Biochemist: The target is NACHT, LRR and PYD domains-containing protein 2, possibly a single domain of it: RTHRFRLAFFLWLISRLWNCDITSDGCCSLAKLLQEKSSLSCLDLGLNHIGVTGVKVLCEALSKPLCNLRCLWLWGCSIPPFSCEDLCSALSCNQSLLTLDLGQNPLGSSGVKMLFKTLTRPGTLQTLRLKIDDFNDELHKLLEEIEENNPQLIIDTEKHDPWKKRPSSHDFMI

The starting nanobody, numbered sequentially like the target, is: DVQLQESGGGLVQAGGSLRLSCAASGSIFDLNYIGWWRQAPGKEREFVARIKNGRKPNLADSVKGRFTISIDSAENTLALQMNRLKPEDTAVYYCFAYDGVEYWGQGTQVTVSS

Predicted complex (target, then binder):
């Protein structure tokens, strides 16, 4: 597959594991790789039922200082609202992640609120995709604060469109 | 597939001005986010400014009051007016757009001499 060339000084390594029947046990192995193999830049786990344990171990790996992961796709992974607690902890600590795709996950109002509150602090994330079913006044206020403190951050509130293809790891950085 | 092409870079003395333009292959109004990033040698890319359709522009603190981002609807271009330039503004400037996928231009060099 075509590699995206991100500026003349880097080759990004991308692991494409979407729709590969990856479970929480697979995520434990991937988490170890992320902590020990700093050359992996992007991980696409879309359409895998990784479970709450899978999300937790990946988030723990993201929190490690040696983690250099730039992009993580968890599109359509059935991530429930309370897994956003682990995601928020990771986002508070991680300084390498630029893209996080949580599209087509049932994060719920409580999960989205948790994420938005975490993101009101300045950070390094550049793109966040997630599904929001109810964009209420509280979320609008939080979004304004996020944009003020993180002008680089694009929050893509994915609308349900069954005809729109999800972004893949090869669609970025061309 | 959106194609972005920057122009207007060059060499300028400190205190001077430059105007960058970015042409898009489709309607610029169809892009939800469009803006500018820059990268100095040996550094990570840095956000400069963005404009979202129907919203006020966002600029990095380091360029507020000196840079202005605007859309020229008649020419279908994104512009970055850069005033009171400093040597620290020396970088390759990239046009950037997002509509579910990231689009990047090839970049234009801006060099500010003391």

Structural biologist: Every structure and every statement about binding here comes from prediction, not measurement.

Biochemist: What do L31→I, Y33→F and V101→I do to the nanobody? Y33 in CDR1 rests on target I154, V101 in CDR3 grazes target D171, and L31 has no lasting contact.

Structural biologist: Predicted affinity increases, and this becomes the template. F33 keeps I154, I101 brushes target R166 and P167, and I31 stays uninvolved. Binder K56 also gains a salt bridge to target E147. That may help, but no single mutation can take the credit.

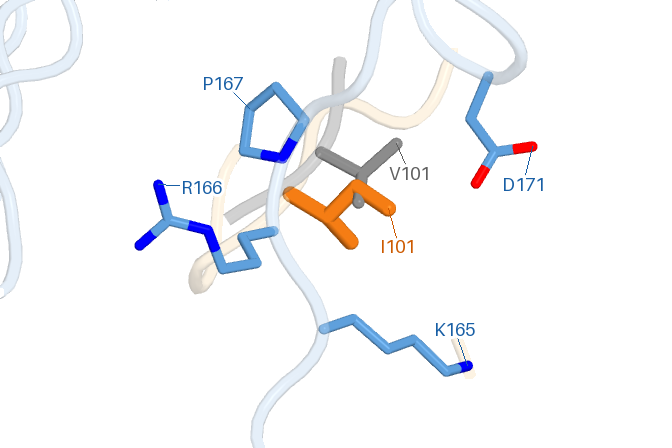
V101→I near target R166, P167 and D171, with the old side chain gray, the new one orange and target residues blue. Here and below, any dashes link polar atoms that lie close in one sampled model; the description keeps to bonds found in a majority of the models.

Biochemist: And Y98→E? This CDR3 tyrosine lies against target T127, I154 and D156, hydrogen-bonding to R129 and D156.

Structural biologist: Expect a far weaker binder, with no reliable pose. Losing the ring probably matters, and a carboxylate beside D156 could add repulsion.

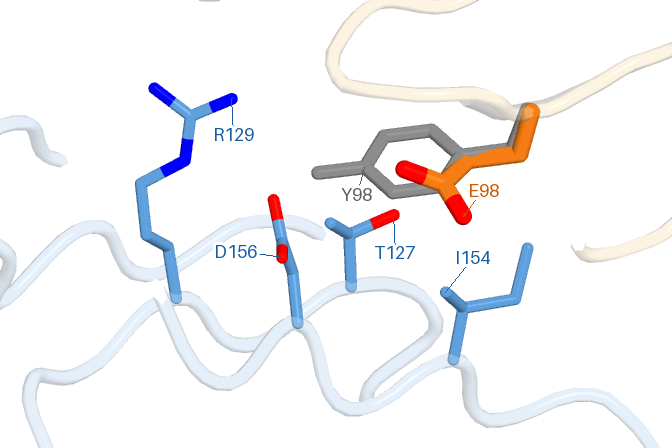
Y98→E overlaid on the template's pose, with target T127, R129, I154 and D156.

Biochemist: What about D99→M, G100→D and Y103→L in CDR3? Only G100 has a steady contact, a backbone hydrogen bond to target R129.

Structural biologist: Predicted affinity decreases sharply. That bond survives, M99 grazes target D156, L103 stays clear, and binder R45 gains a hydrogen bond to target Q126. However, D100 sits near the target's acidic D156 and E158, so repulsion may contribute.

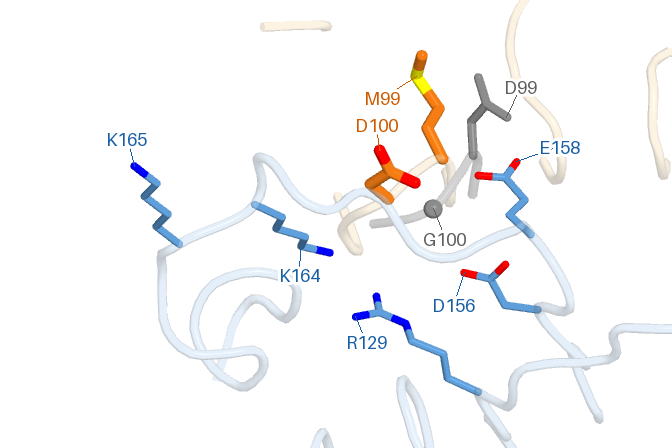
G100→D and D99→M near target R129, D156 and E158.

Biochemist: How does Y103→F fare, at a position without steady target contact?

Structural biologist: Predicted affinity is essentially unchanged. F103 makes no lasting contact either, so the hydroxyl seems dispensable. We keep the template.

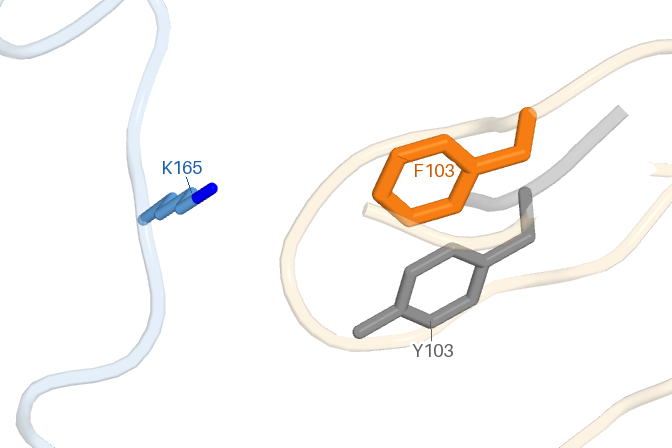
Y103→F with target K165.

Biochemist: What of G100→K, where the backbone bonds to target R129?

Structural biologist: It is expected to be a weaker binder. The bond persists, so the contacts don't explain the loss. Perhaps the loop needs glycine's flexibility or small size.

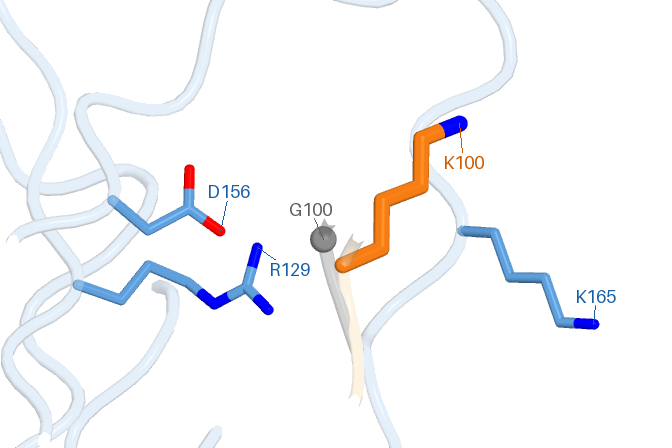
G100→K near target R129, D156 and K165.

Biochemist: Take Y98→H, I101→Q and Y103→K. Y98 covers the target's I154 and D156, I101 skims its R166 and P167, and Y103 is free.

Structural biologist: Predicted affinity falls steeply, and no dependable pose emerges. Histidine may be too short to replace tyrosine, though the other mutations could contribute.

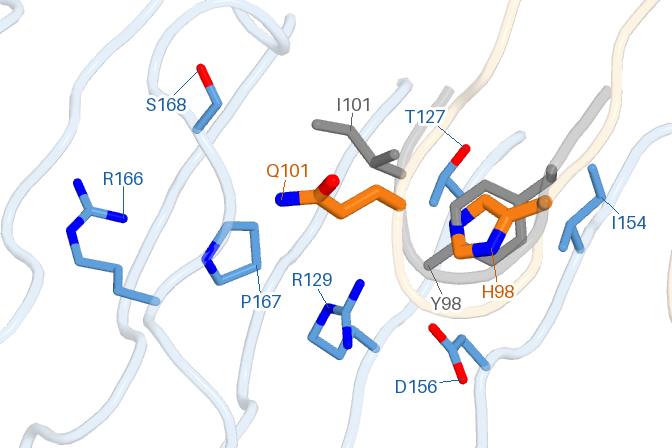
Y98→H and I101→Q near target I154, D156, R166 and P167.

Biochemist: And N58→D, L59→W and Y103→S? In CDR2, N58 leans on target P151 and L59 just reaches it; Y103 makes no steady contact.

Structural biologist: A much weaker binder is expected, and its placement is uncertain. New charge or bulk near P151 might be responsible, but the effects can't be separated.

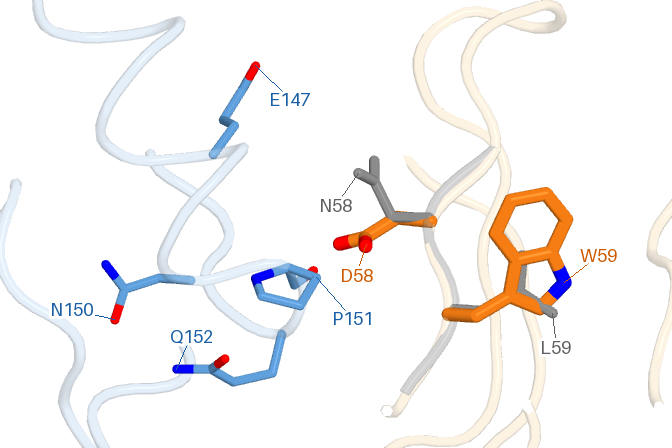
N58→D and L59→W overlaid on the template's pose, near target E147, P151 and Q152.

Biochemist: What does Y98→L do to a position that both packs on the target and hydrogen-bonds to it?

Structural biologist: It causes a large decrease in predicted affinity, without a convincing pose. Hydrophobicity alone seems insufficient: leucine lacks both the flat ring and the hydroxyl.

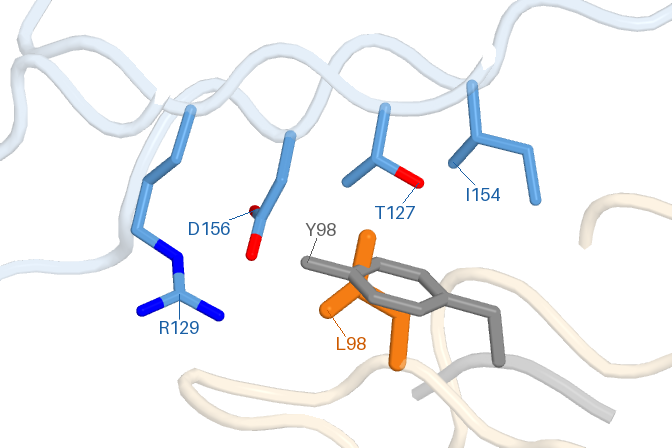
Y98→L with target T127, R129, I154 and D156.

Biochemist: How about K52→Y in CDR2? The lysine forms a salt bridge with target E147.

Structural biologist: This mutant is expected to bind far more weakly, and can't be placed reliably. The charge pair with that helical glutamate probably matters, although the ring may also fit poorly.

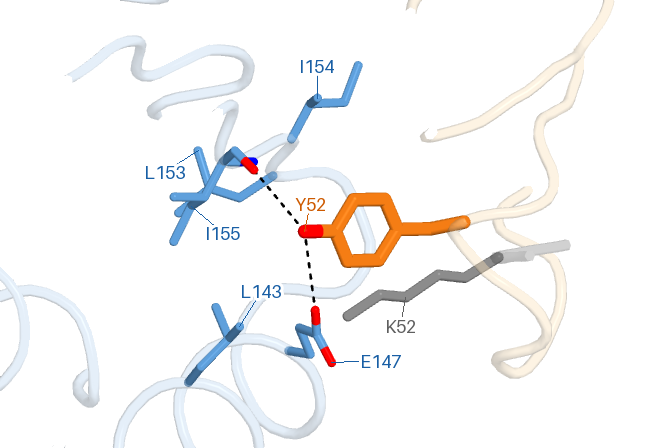
K52→Y near target L143, E147 and I154.

Biochemist: Consider K52→H, K56→H and Y98→K. Both lysines pair with target E147, while Y98 lies over the target's I154 and D156.

Structural biologist: Predicted affinity drops a long way, leaving no trustworthy pose. Mostly neutral histidines would be poor partners for E147, and the tyrosine is gone too, so several causes are plausible.

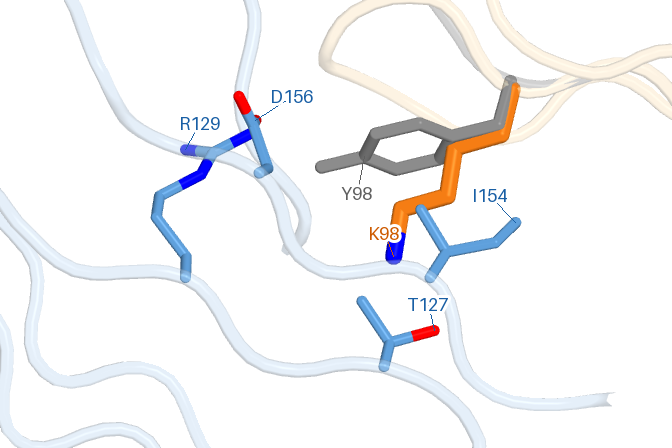
Y98→K overlaid on the template's pose, with target T127, R129, I154 and D156.

Biochemist: What happens with F33→N, K56→F and Y98→W? F33 and Y98 share target I154, and K56 pairs with target E147.

Structural biologist: We expect much weaker binding, with the pose unresolved. A hydrophobic contact and a charge pair are removed together, so this doesn't show whether tryptophan alone would be tolerated.

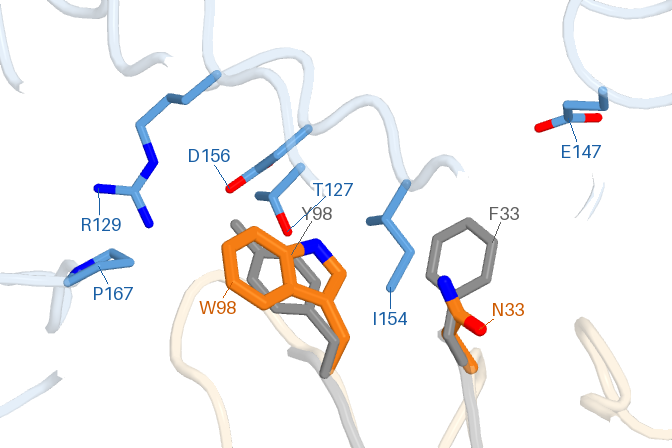
Y98→W and F33→N overlaid on the template's pose, near target E147, I154 and D156.

Biochemist: And R50→H, Y98→K and I101→Y? R50 in CDR2 hydrogen-bonds to the target's L153 backbone, Y98 meets its I154 and D156, and I101 skims its R166 and P167.

Structural biologist: Predicted affinity decreases greatly, and the model finds no firm pose. Histidine may not reach that backbone, but losing Y98 could be enough.

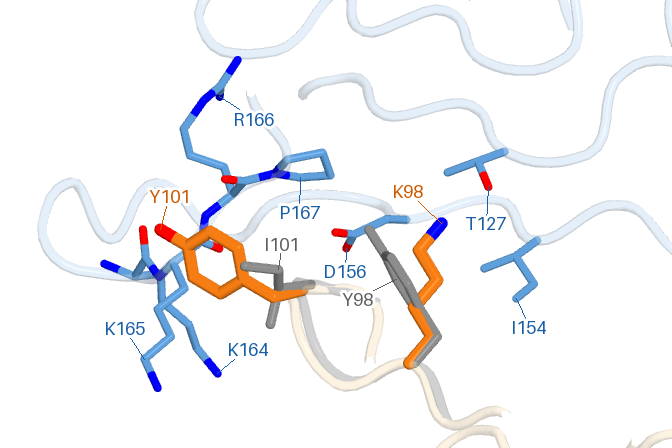
I101→Y and Y98→K overlaid on the template's pose, near target I154, D156, R166 and P167.

Biochemist: What about I34→V in CDR1, with N58→S and D99→Q? Only N58 steadily touches the target, at P151.

Structural biologist: Predicted affinity decreases. S58 still meets P151, and the other two remain out of contact, so the contacts offer no clear explanation.

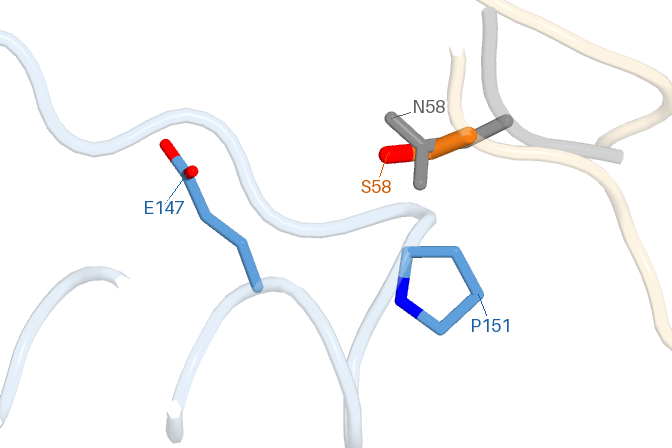
N58→S near target E147 and P151.

Biochemist: How does Y98→S fare, given tyrosine's packing and its hydrogen bonds to target R129 and D156?

Structural biologist: The expected result is a far weaker binder with no settled pose. Serine has a hydroxyl, but presumably can't reach those partners or cover target I154.

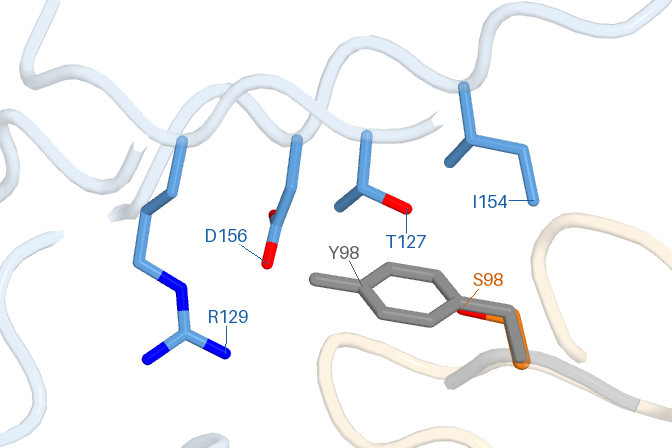
Y98→S overlaid on the template's pose, with target T127, R129, I154 and D156.

Biochemist: Take K52→Y, Y98→T and G100→L. K52 pairs with target E147, and Y98 and the G100 backbone both bond to target R129.

Structural biologist: Predicted affinity is much lower, and the pose is unreliable. K52→Y is already damaging alone, so we learn little about the other two.

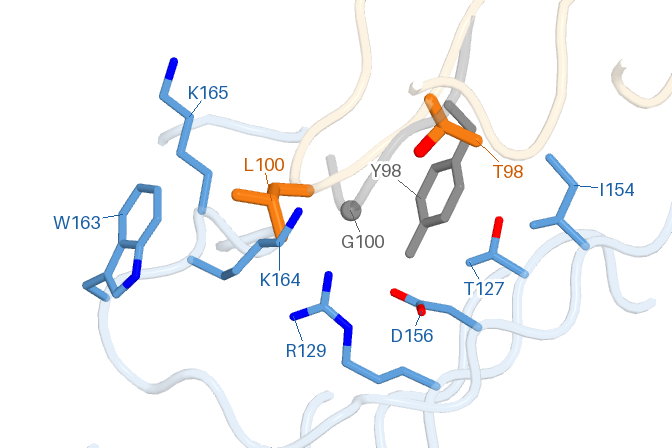
G100→L and Y98→T overlaid on the template's pose, near target R129, I154 and D156.

Biochemist: What of E102→W in CDR3? The glutamate hydrogen-bonds to target T127 and rests against target F172.

Structural biologist: This is expected to be a stronger binder, and it becomes the template. W102 gives up those contacts and settles on target I154, alongside binder F33, F96 and Y98. Burying more of that hydrophobic side chain probably outweighs the lost hydrogen bond.

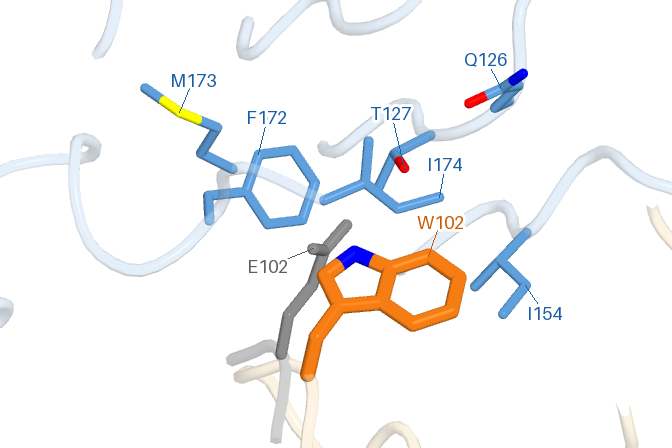
E102→W near target T127, I154 and F172.

Biochemist: And F33→Y, L59→M and Y98→T? F33 touches target I154, L59 grazes target P151, and Y98 now lies on the target's I154 and D156, hydrogen-bonding to the latter.

Structural biologist: Predicted affinity decreases heavily, with no credible pose. Losing Y98 is the likeliest cause, since the starting design accommodates tyrosine at 33.

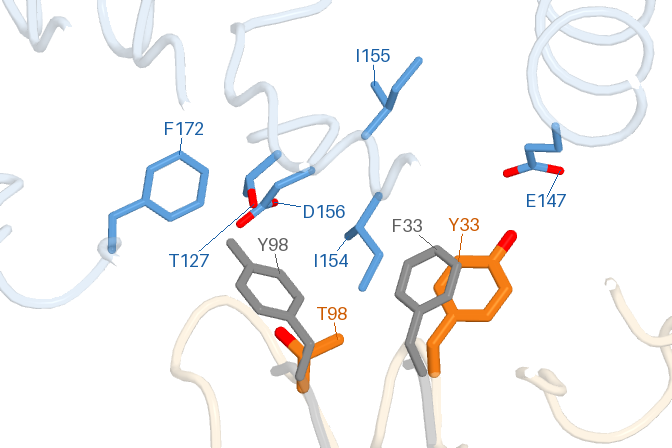
Y98→T and F33→Y overlaid on the template's pose, near target E147, I154 and D156.

Biochemist: Which design is best overall?

Structural biologist: The one carrying L31→I, Y33→F, V101→I and E102→W. It is expected to be a far stronger binder than the start, and its interface is confidently modelled: DVQLQESGGGLVQAGGSLRLSCAASGSIFDINFIGWWRQAPGKEREFVARIKNGRKPNLADSVKGRFTISIDSAENTLALQMNRLKPEDTAVYYCFAYDGIWYWGQGTQVTVSS

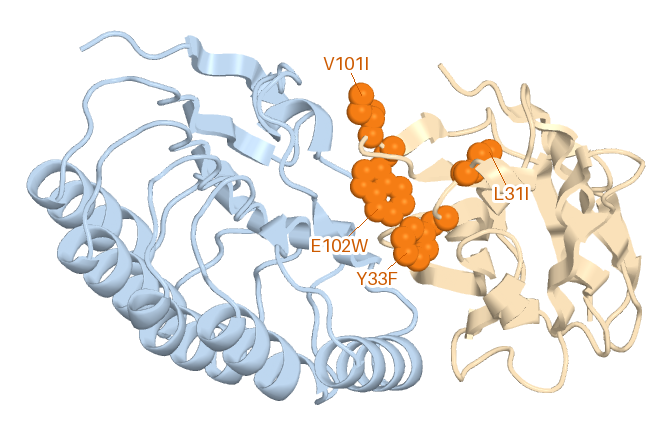
The final complex, with the target pale blue, the binder pale orange and side chains that differ from the start as orange spheres.

Biochemist: So what does this target want from a binder?

Structural biologist: The predictions favor aromatic side chains around the target's strand residue I154, supplied by binder F33, F96, Y98 and W102. Tyrosine at 98 also hydrogen-bonds to target D156. Glutamate, leucine and serine each sharply lower predicted affinity there, as does every combination that replaces it.

They also favor lysines at binder 52 and 56 facing target E147, with direct evidence for 52. Binder R50 bonds to the target's L153 backbone and joins F47 and N58 on its P151. In the framework, W37 meets target Q126 and Q152, E44 pairs with target R70, and W104 rests on target I174, though no mutant tests these framework contacts.

The predictions argue against replacing binder Y98, K52 or G100 and, more tentatively, against adding negative charge near the target's D156 and E158.